# Designing a nanobody against an SCP2 domain, one substitution at a time

The target is a bacterial SCP2 domain-containing protein. SCP2 domains are best known for binding lipids in a greasy internal cavity. The chain used here is:

Target sequence: MPAYLTPEWFSAADSALRADATLRTASLNSTLILQQTVRCDDETITWHIRLENGSVSLHVGAAENPTVAFSCDRSIADAIHIGLISAQAAFMSGNLQLGGDVSALISNGELFAGLGDALAALR

The binder is a nanobody, a single antibody domain that usually grips its target with three loops, CDR1, CDR2 and CDR3. Its residues are numbered sequentially along the chain shown, not by an antibody scheme.

Starting binder sequence: QVQLQESGGGLVQAGGSLRLSCAASGNGVSKYNMGWYRQAPGKEREFVAGIKRDITVYADSVKGRFTISRDNAKNTVYLQMNSLKPEDTAVYYCAAYDPDAGIFYWGQGTQVTVSS

Modelled complex:
């Protein structure tokens, strides 16, 4: 398994997302750009997942107009990645910040759960 | 449900050490992911350290100074705090995270005060 948030991990994550038939089907009816930002000591790591027109892909770097944006410290990103806590639990405890169109998050809850499931194999 | 009782807080000079303990009781305590959070006056509660089986995660501000450990036979989680700084002053909370239910159970907290 590639180490979390390395170039190798991002490549594997993009491949896993593209290969997931359930996500591809869901992307026919949704247009979403989901951005994540992880704060490290002196830098940040940003990537976004684009769902549109039957395509799901991961891109390193910020999107111009993300639909929903998440941000947290590296320790929280690691905790979520290993399953110590969920993203929802991190948000409810004040350790994960949420921005953008919250109604899109609510309306697409199952799609967001599916994204997490598709990436769980990379743990 | 799980019940959590913290102990070991107190007043210590900068550079000193403390060991916090969290005794867990209740049904199925071995399944929980355990952690320590802290809250300084006027600030939000922040993650300090967590443990899932043998895997540990630390906030960057405490790495190298704090160690989380777990004694499953005693249902107790520890936080060894070395090289304490005044900015470590906070109420420290033990937390048990139920990965199946997606909820936290919290202790009542123990005060740690680090003087200059």
């Amino acid at each position: 398994m590639p180490a979390y948030l390395t170039p190798e991990w991002f490549s594997a994550a993009d491949s896993a997302l593209r290969a997931d038939a359930t996500l591809r089907t869901a992307s026919l009816n949704s247009t979403l750009i989901l951005q994540q930002t992880v704060r490290c000591d002196d830098e940040t790591i940003t990537w976004h997942i684009r769902l549109e027109n039957g395509s799901v892909s991961l891109h390193v770097g910020a999107a111009e107009n993300p639909t929903v944006a998440f941000s947290c410290d590296r320790s929280i990103a690691d905790a979520i990645h290993i399953g110590l806590i969920s993203a929802q639990a991190a948000f409810m405890s004040g350790n994960l910040q949420l921005g953008g169109d919250v109604s899109a998050l609510i309306s697409n809850g199952e799609l967001f759960a599916g994204l997490g499931d598709a990436l769980a194999a990379l743990r | 449900q799980v019940q959590l009782q913290e102990s070991g807080g107190g007043l210590v000079q900068a550079g000193g050490s403390l060991r916090l303990s969290c005794a867990a009781s209740g049904n199925g305590v071995s399944k929980y992911n355990m952690g320590w959070y802290r809250q300084a006056p006027g600030k939000e509660r922040e993650f300090v350290a967590g443990i899932k089986r043998d895997i540990t995660v630390y906030a960057d501000s405490v790495k190298g100074r704090f160690t989380i450990s777990r004694d499953n036979a005693k249902n107790t989680v520890y936080l060894q705090m070395n090289s304490l700084k005044p900015e470590d002053t906070a109420v420290y909370y033990c937390a048990a995270y139920d990965p199946d239910a997606g909820i936290f159970y919290w202790g009542q907290g123990t005060q740690v005060t680090v003087s200059s």

The site on the target combines helix residues, including S75, I76, D78, A79, I82, Q88 and A89, with a loop running through G83, L84, I85 and S86. Much of it is greasy, but the loop also offers backbone groups for hydrogen bonds, and charged D41 and R123 sit at the site too.

In the starting model, CDR1 residue N33 hydrogen-bonds through its side chain to the backbone of target G83 and L84. In CDR2, K52 reaches the backbone of I82, while I55 and V57 lie against the helices. In CDR3, Y97 and F104 cover I85 and A89. Framework residue F47 rests on S75, I76 and L84.

Structures and binding effects alike are computed estimates, not measurements, and only experiments could confirm them. Each round is compared with the parent sequence, meaning the best design so far.

## Round 1: M34Y

M34Y, in CDR1, replaces a flexible greasy side chain with an aromatic one carrying a hydroxyl. It is computed to be favorable, and it joins the parent sequence. The contacts don't explain the gain: both M34 and Y34 only graze target L84. Tyrosine's added polarity may help in the surroundings of this position, but that is a tentative inference.

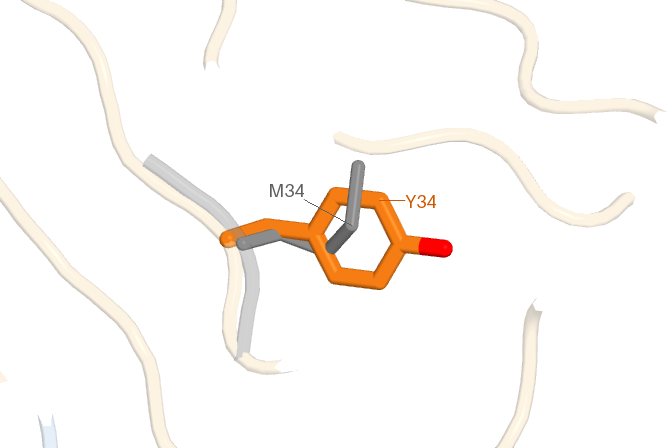
M34Y in close-up, with the old side chain in gray and the new one in orange; target residues would be blue, but none is close enough to be drawn. Only one of the repeated predictions is pictured each time, with dashes for its possible hydrogen bonds; the text follows the consensus of the predictions, so the two can differ.

## Round 2: Y97W

Y97W, in CDR3, exchanges one aromatic residue for a larger one. It is predicted to destabilize the complex severely, so the parent sequence keeps Y97. That tyrosine packs against target L84, I85 and A89 and hydrogen-bonds to S86, both to its backbone and to its side chain. With W97, the model no longer places the binder reliably, so there are no new contacts to compare. A likely reason is that tryptophan is bulkier and lacks tyrosine's hydroxyl.

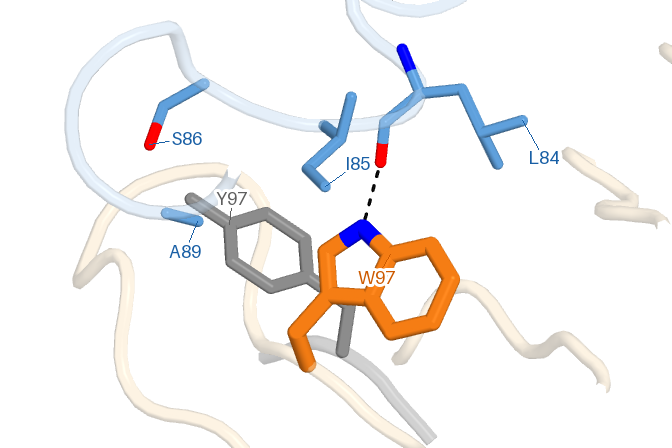
Y97W in close-up, with target residues L84, I85, S86 and A89.

## Round 3: V57G

V57G, in CDR2, removes a branched greasy side chain and leaves only a hydrogen. The variant is a far poorer predicted binder, and V57 stays. In the parent sequence, V57 nestles against target S75 and D78 on the helical side of the site. The glycine version yields no dependable placement. Glycine has no side chain to fill that space, which probably contributes to the loss.

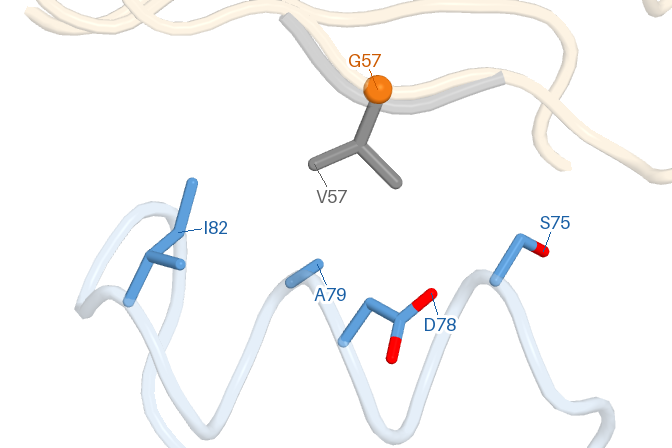
V57G in close-up, laid onto the earlier design's pose, with target residues S75, D78, A79 and I82.

## Round 4: I55Q and G102D

This round pairs I55Q in CDR2 with G102D in CDR3. Together they are predicted to boost binding, and both are carried forward. Q55 still packs against target I82, as I55 did, so that contact survives the change from greasy to polar. At 102, glycine had no steady contact, whereas D102 hydrogen-bonds to S86. The new polar contact may account for part of the gain, but the two substitutions were not separated.

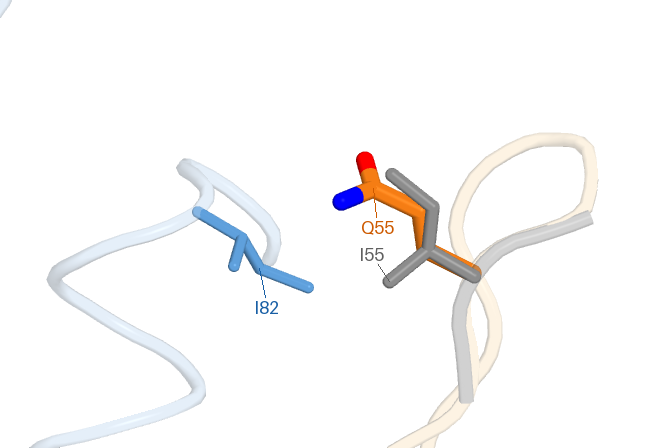
I55Q in close-up, with target residue I82.

## Round 5: D54R

D54R, in CDR2, reverses a charge from negative to positive. Computed binding stays about level, and the parent sequence is unchanged. Neither D54 nor R54 has a steady contact with the target, which fits the flat result: a change of charge has little to act on when nothing is held close by.

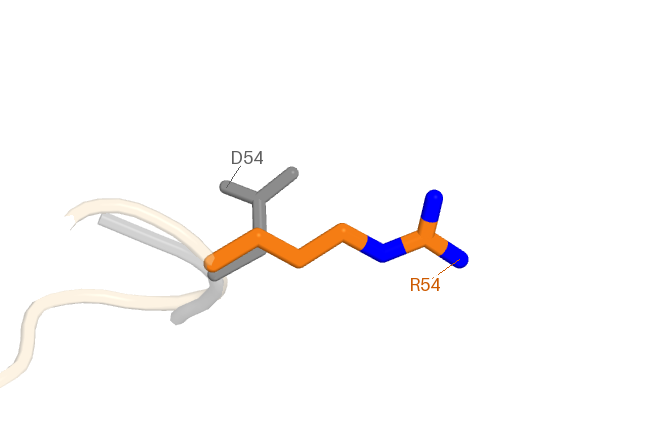
D54R in close-up; no target residue is close enough to be drawn.

## Round 6: Y32F, R53E and D54R

Here Y32F in CDR1 is combined with R53E and D54R in CDR2. The trio is predicted to be roughly neutral, and none of it is kept. All three positions lack steady target contacts before and after. Elsewhere, the binder's framework residue D60 now packs against target D41, but two negative charges side by side are unlikely to offer much benefit.

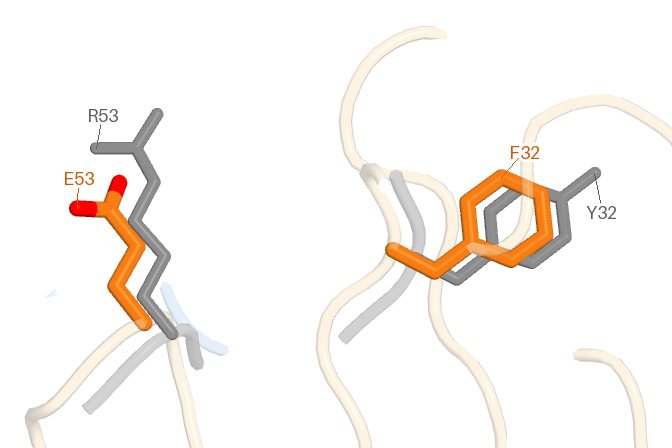
Y32F and R53E in close-up; no target residue is close enough to be drawn.

## Round 7: D100R

D100R flips another charge, this time in CDR3. It makes no clear difference to computed binding, so D100 remains in the parent sequence. Neither the aspartate nor the arginine holds a steady contact with the target. As at position 54, the side chain seems to sit too far from the target for its charge to matter much.

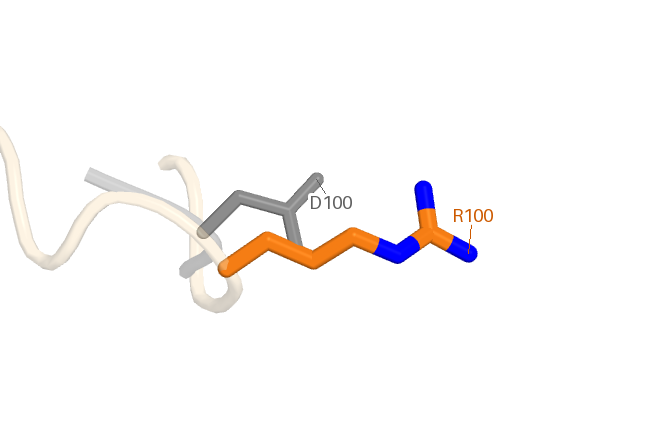
D100R in close-up; no target residue is close enough to be drawn.

## Round 8: I51Y and Q55M

Two CDR2 substitutions come together: I51Y, which adds an aromatic ring, and Q55M, which restores a greasy side chain at 55. The pair is computed to be unfavorable, and the parent sequence stands. Position 51 just grazes target L84 in both versions, and position 55 packs on I82 in both. The listed contacts therefore don't explain the drop. Extra bulk at 51 is one possible cause, but the pair leaves the blame unassigned.

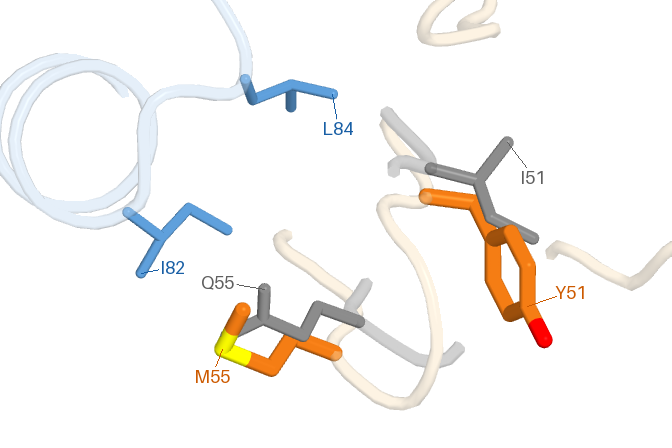
I51Y and Q55M in close-up, with target residues I82 and L84.

## Round 9: K31S

K31S, in CDR1, trades a long, positively charged side chain for a small polar one. Predicted binding barely moves, and K31 is retained. Neither residue makes steady contact with the target, so losing the charge appears to cost little here.

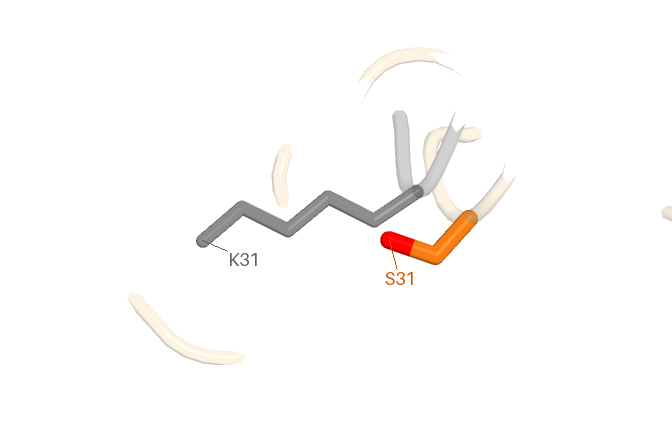
K31S in close-up; no target residue is close enough to be drawn.

## Round 10: Y97R

Y97R returns to the CDR3 tyrosine, replacing its ring with a flexible, positively charged chain. It is predicted to diminish binding drastically, and Y97 stays. The parent tyrosine lies against target L84, I85 and A89 while hydrogen-bonding to S86. With R97, the model again loses a trustworthy placement. Arginine can form hydrogen bonds but has no aromatic ring, and its charge probably suits this greasy patch poorly.

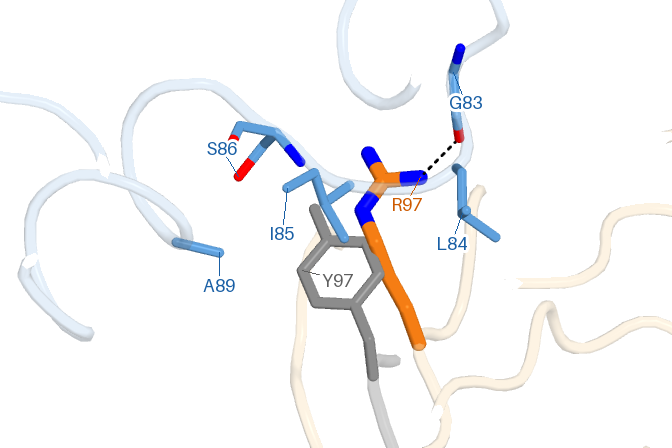
Y97R in close-up, with target residues G83, L84, I85, S86 and A89.

## Round 11: V57L and Y97W

V57L in CDR2 is tried alongside Y97W in CDR3. The double variant is a much poorer predicted binder, and neither substitution is adopted. V57 touches target S75, D78, A79 and I82, and Y97 makes its usual contacts with L84, I85, S86 and A89; no reliable pose remains to show what replaces them. Since Y97W alone had a similarly severe effect, it could account for this result, which leaves V57L unjudged.

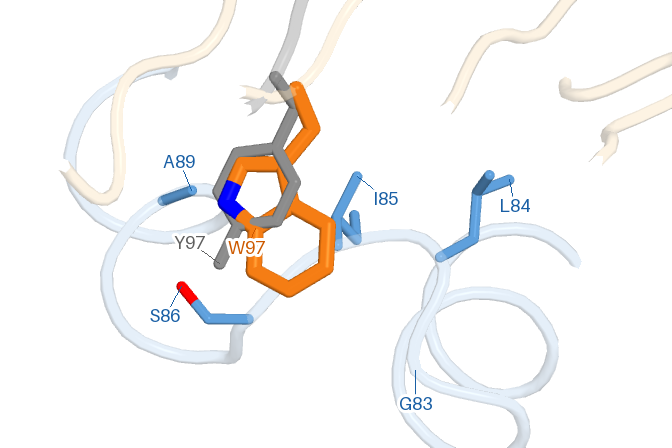
Y97W in close-up, with target residues G83, L84, I85, S86 and A89.

## Round 12: Y32F, D100R and F104M

Y32F in CDR1 joins D100R and F104M in CDR3. The combination is predicted to stabilize the complex, and all three enter the parent sequence. Positions 32 and 100 still have no steady target contacts. F104 packed on target I85 and A89, while M104 only brushes them. Y97 also loses its hydrogen bond to the backbone of S86, whereas framework residue W106, just past CDR3, now packs on S93. That new aromatic contact may help offset the losses, but no single substitution can claim the gain.

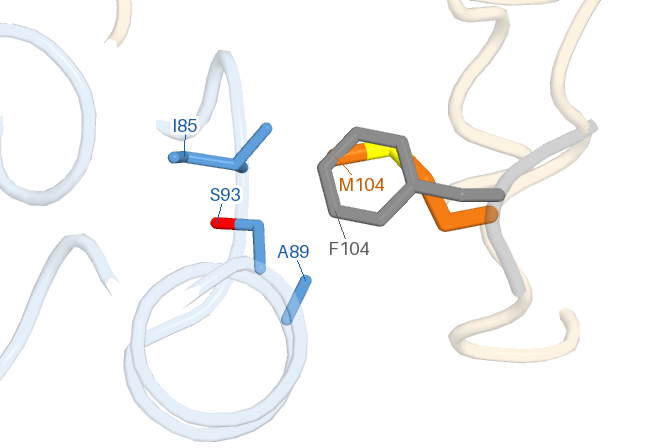
F104M in close-up, with target residues I85, A89 and S93.

## Round 13: Y34S

Y34S shrinks the CDR1 tyrosine to a small residue that keeps a hydroxyl. The computed effect is close to nil, and Y34 remains. Both side chains only skim target L84, although V57 loses its contact with D78. The result suggests that the large ring at 34 is not essential, perhaps because a polar side chain of either size is tolerated there.

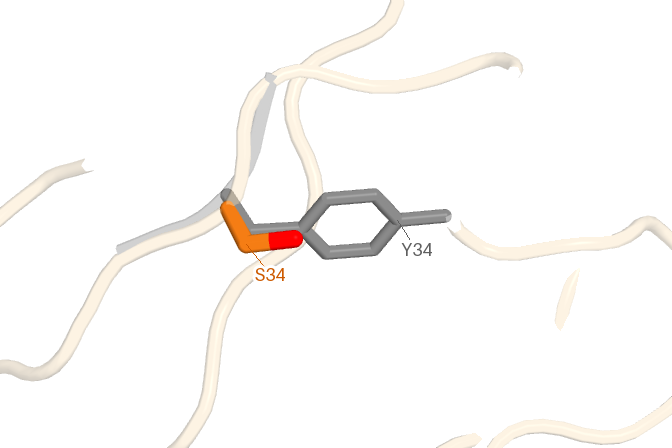
Y34S in close-up; no target residue is close enough to be drawn.

## Round 14: N33Y

N33Y, also in CDR1, puts a large aromatic residue in place of a small polar one. Computed binding neither rises nor falls appreciably, and N33 is kept. N33 hydrogen-bonds to the backbone of target G83 and L84 and packs on L84; Y33 keeps only the packing. The larger ring may compensate for the missing hydrogen bonds.

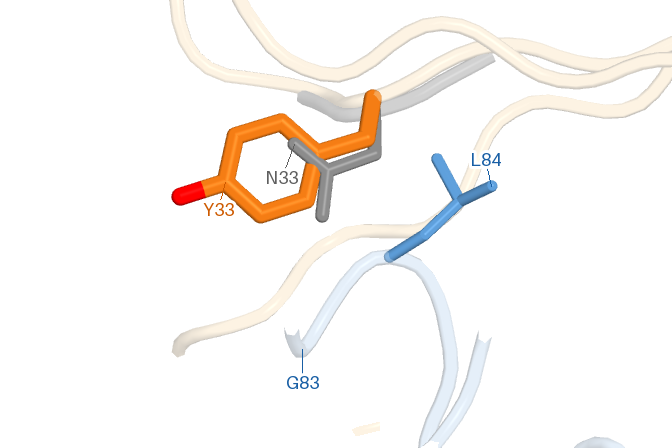
N33Y in close-up, with target residues G83 and L84.

## Round 15: K31S, Q55E and P99A

This round combines K31S in CDR1, Q55E in CDR2 and P99A in CDR3. The set is about as good a predicted binder as the parent sequence, which stays as it was. Positions 31 and 99 have no steady target contacts in either version. E55 still packs on target I82 and adds a salt bridge with R123. Opposite charges should attract, but at an exposed site the cost of stripping away water may cancel much of the benefit.

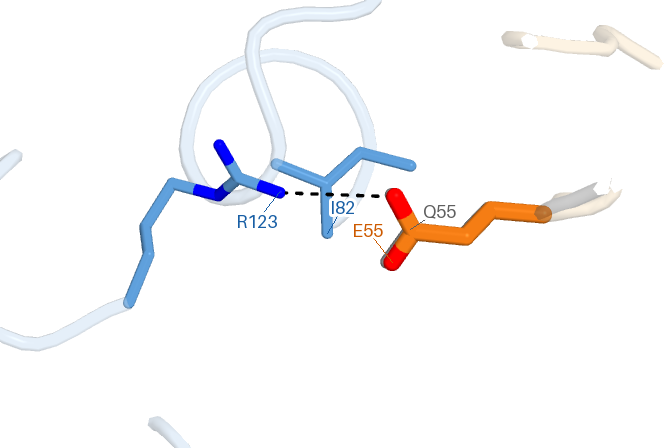
Q55E in close-up, with target residues I82 and R123.

## Round 16: K52L

K52L, in CDR2, replaces a long charged side chain with a greasy one. It is predicted to leave binding much as it was, and K52 stays. The lysine hydrogen-bonds to the backbone of target I82 and packs on L84, but its positive charge lies near that of R123. L52 gives up the hydrogen bond, packs on G83 and L84, and removes the like-charge pairing; F47 also gains contact with L84. These gains and losses plausibly balance.

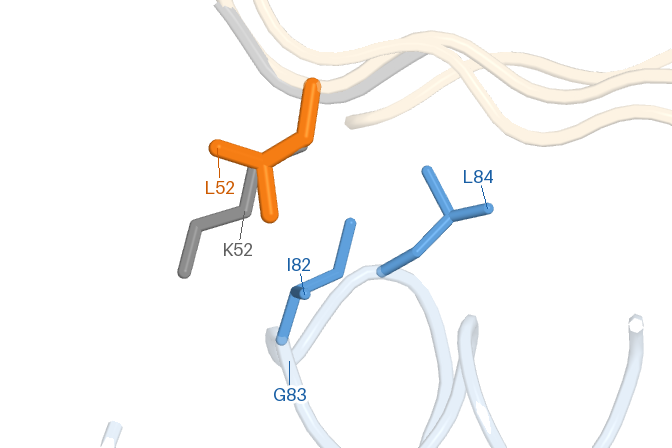
K52L in close-up, with target residues I82, G83 and L84.

## Round 17: I51F, Y58V and D102N

I51F and Y58V in CDR2 are joined by D102N in CDR3. Together they are predicted to weaken the complex, and none is carried forward. Positions 51 and 58 make only marginal contact with target L84 and S75, before and after. N102 keeps the hydrogen bond to S86 and adds one to Q88, so the contacts don't account for the decline. The larger ring at 51 is again a possible cause, though not an isolated one.

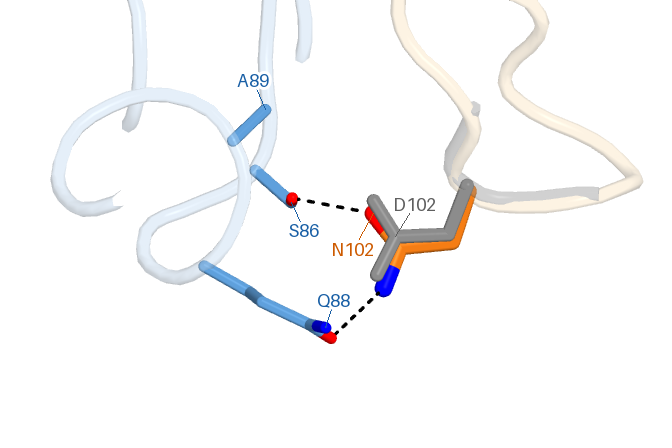
D102N in close-up, with target residues S86, Q88 and A89.

## Round 18: I51V

I51V trims the CDR2 isoleucine slightly while keeping it greasy and branched. Computed binding holds steady, and I51 remains. Both residues lightly touch target L84. So modest a change in size, with no change in polarity, probably disturbs little.

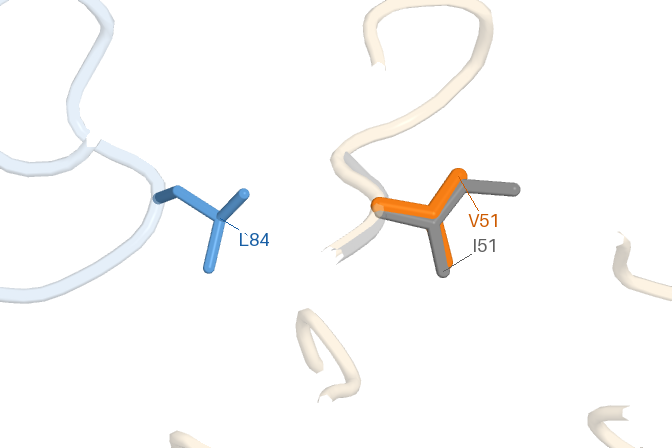
I51V in close-up, with target residue L84.

## Round 19: G50Y

G50Y, at the start of CDR2, puts a large aromatic side chain where there was none. It is computed to be strongly unfavorable, and G50 is retained. The glycine only grazes target L84, and the tyrosine variant has no dependable pose. The likeliest explanation is size: this tight spot may have no room for a bulky ring.

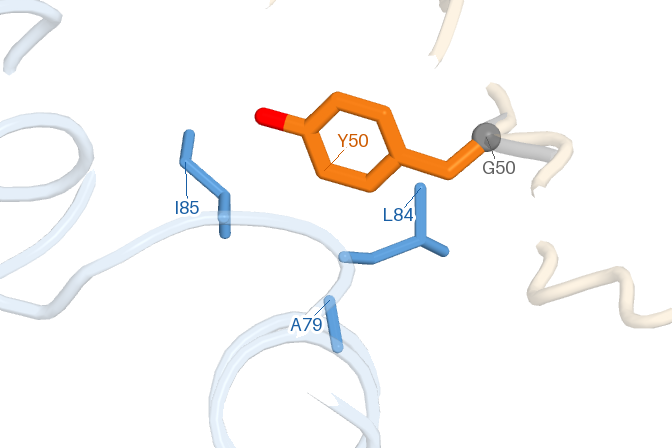
G50Y in close-up, with target residues A79, L84 and I85.

## The resulting design

The best design is the parent sequence set in round 12. It carries Y32F, M34Y, I55Q, D100R, G102D and F104M, and is a far better predicted binder than the starting sequence.

Final binder sequence: QVQLQESGGGLVQAGGSLRLSCAASGNGVSKFNYGWYRQAPGKEREFVAGIKRDQTVYADSVKGRFTISRDNAKNTVYLQMNSLKPEDTAVYYCAAYDPRADIMYWGQGTQVTVSS

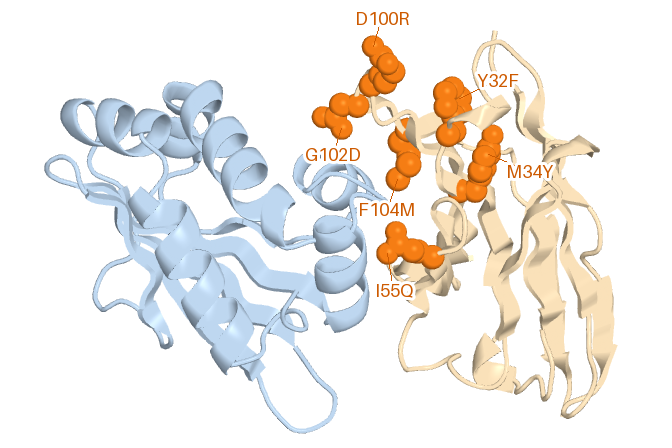
The whole final complex, with the target in pale blue, the binder in pale orange and the side chains that differ from the start as orange spheres.

## What this target wants from a binder

The predictions favor a tyrosine at position 97, set against the greasy patch of target L84, I85 and A89. Tryptophan and arginine both fared very badly there, so neither an aromatic ring nor hydrogen-bonding ability seems sufficient alone. Position 57 favors a side chain with some greasy bulk, as valine has, over glycine; leucine remains unresolved.

Position 50 favors staying small. At 51, isoleucine and valine look interchangeable, while the larger aromatics appeared only in combinations that did worse, so avoiding them is a cautious lesson.

Around the rim there is more freedom. Position 55 can pack on I82 with a greasy, polar or acidic side chain, and glutamine belongs to the best design. Aspartate at 102 can reach S86, though its own contribution was never isolated. Positions 33 and 52 tolerate a trade between hydrogen bonds to the target's backbone and greasier packing. At 34, tyrosine improved on methionine, and serine did about as well as tyrosine.

Charge changes at 31, 54 and 100, away from steady contact, did little by themselves. The gain from Y32F, D100R and F104M belongs to the trio. Overall, the predictions favor protecting the tyrosine and valine contacts, keeping bulk away from position 50, and not expecting each added hydrogen bond or salt bridge to improve binding.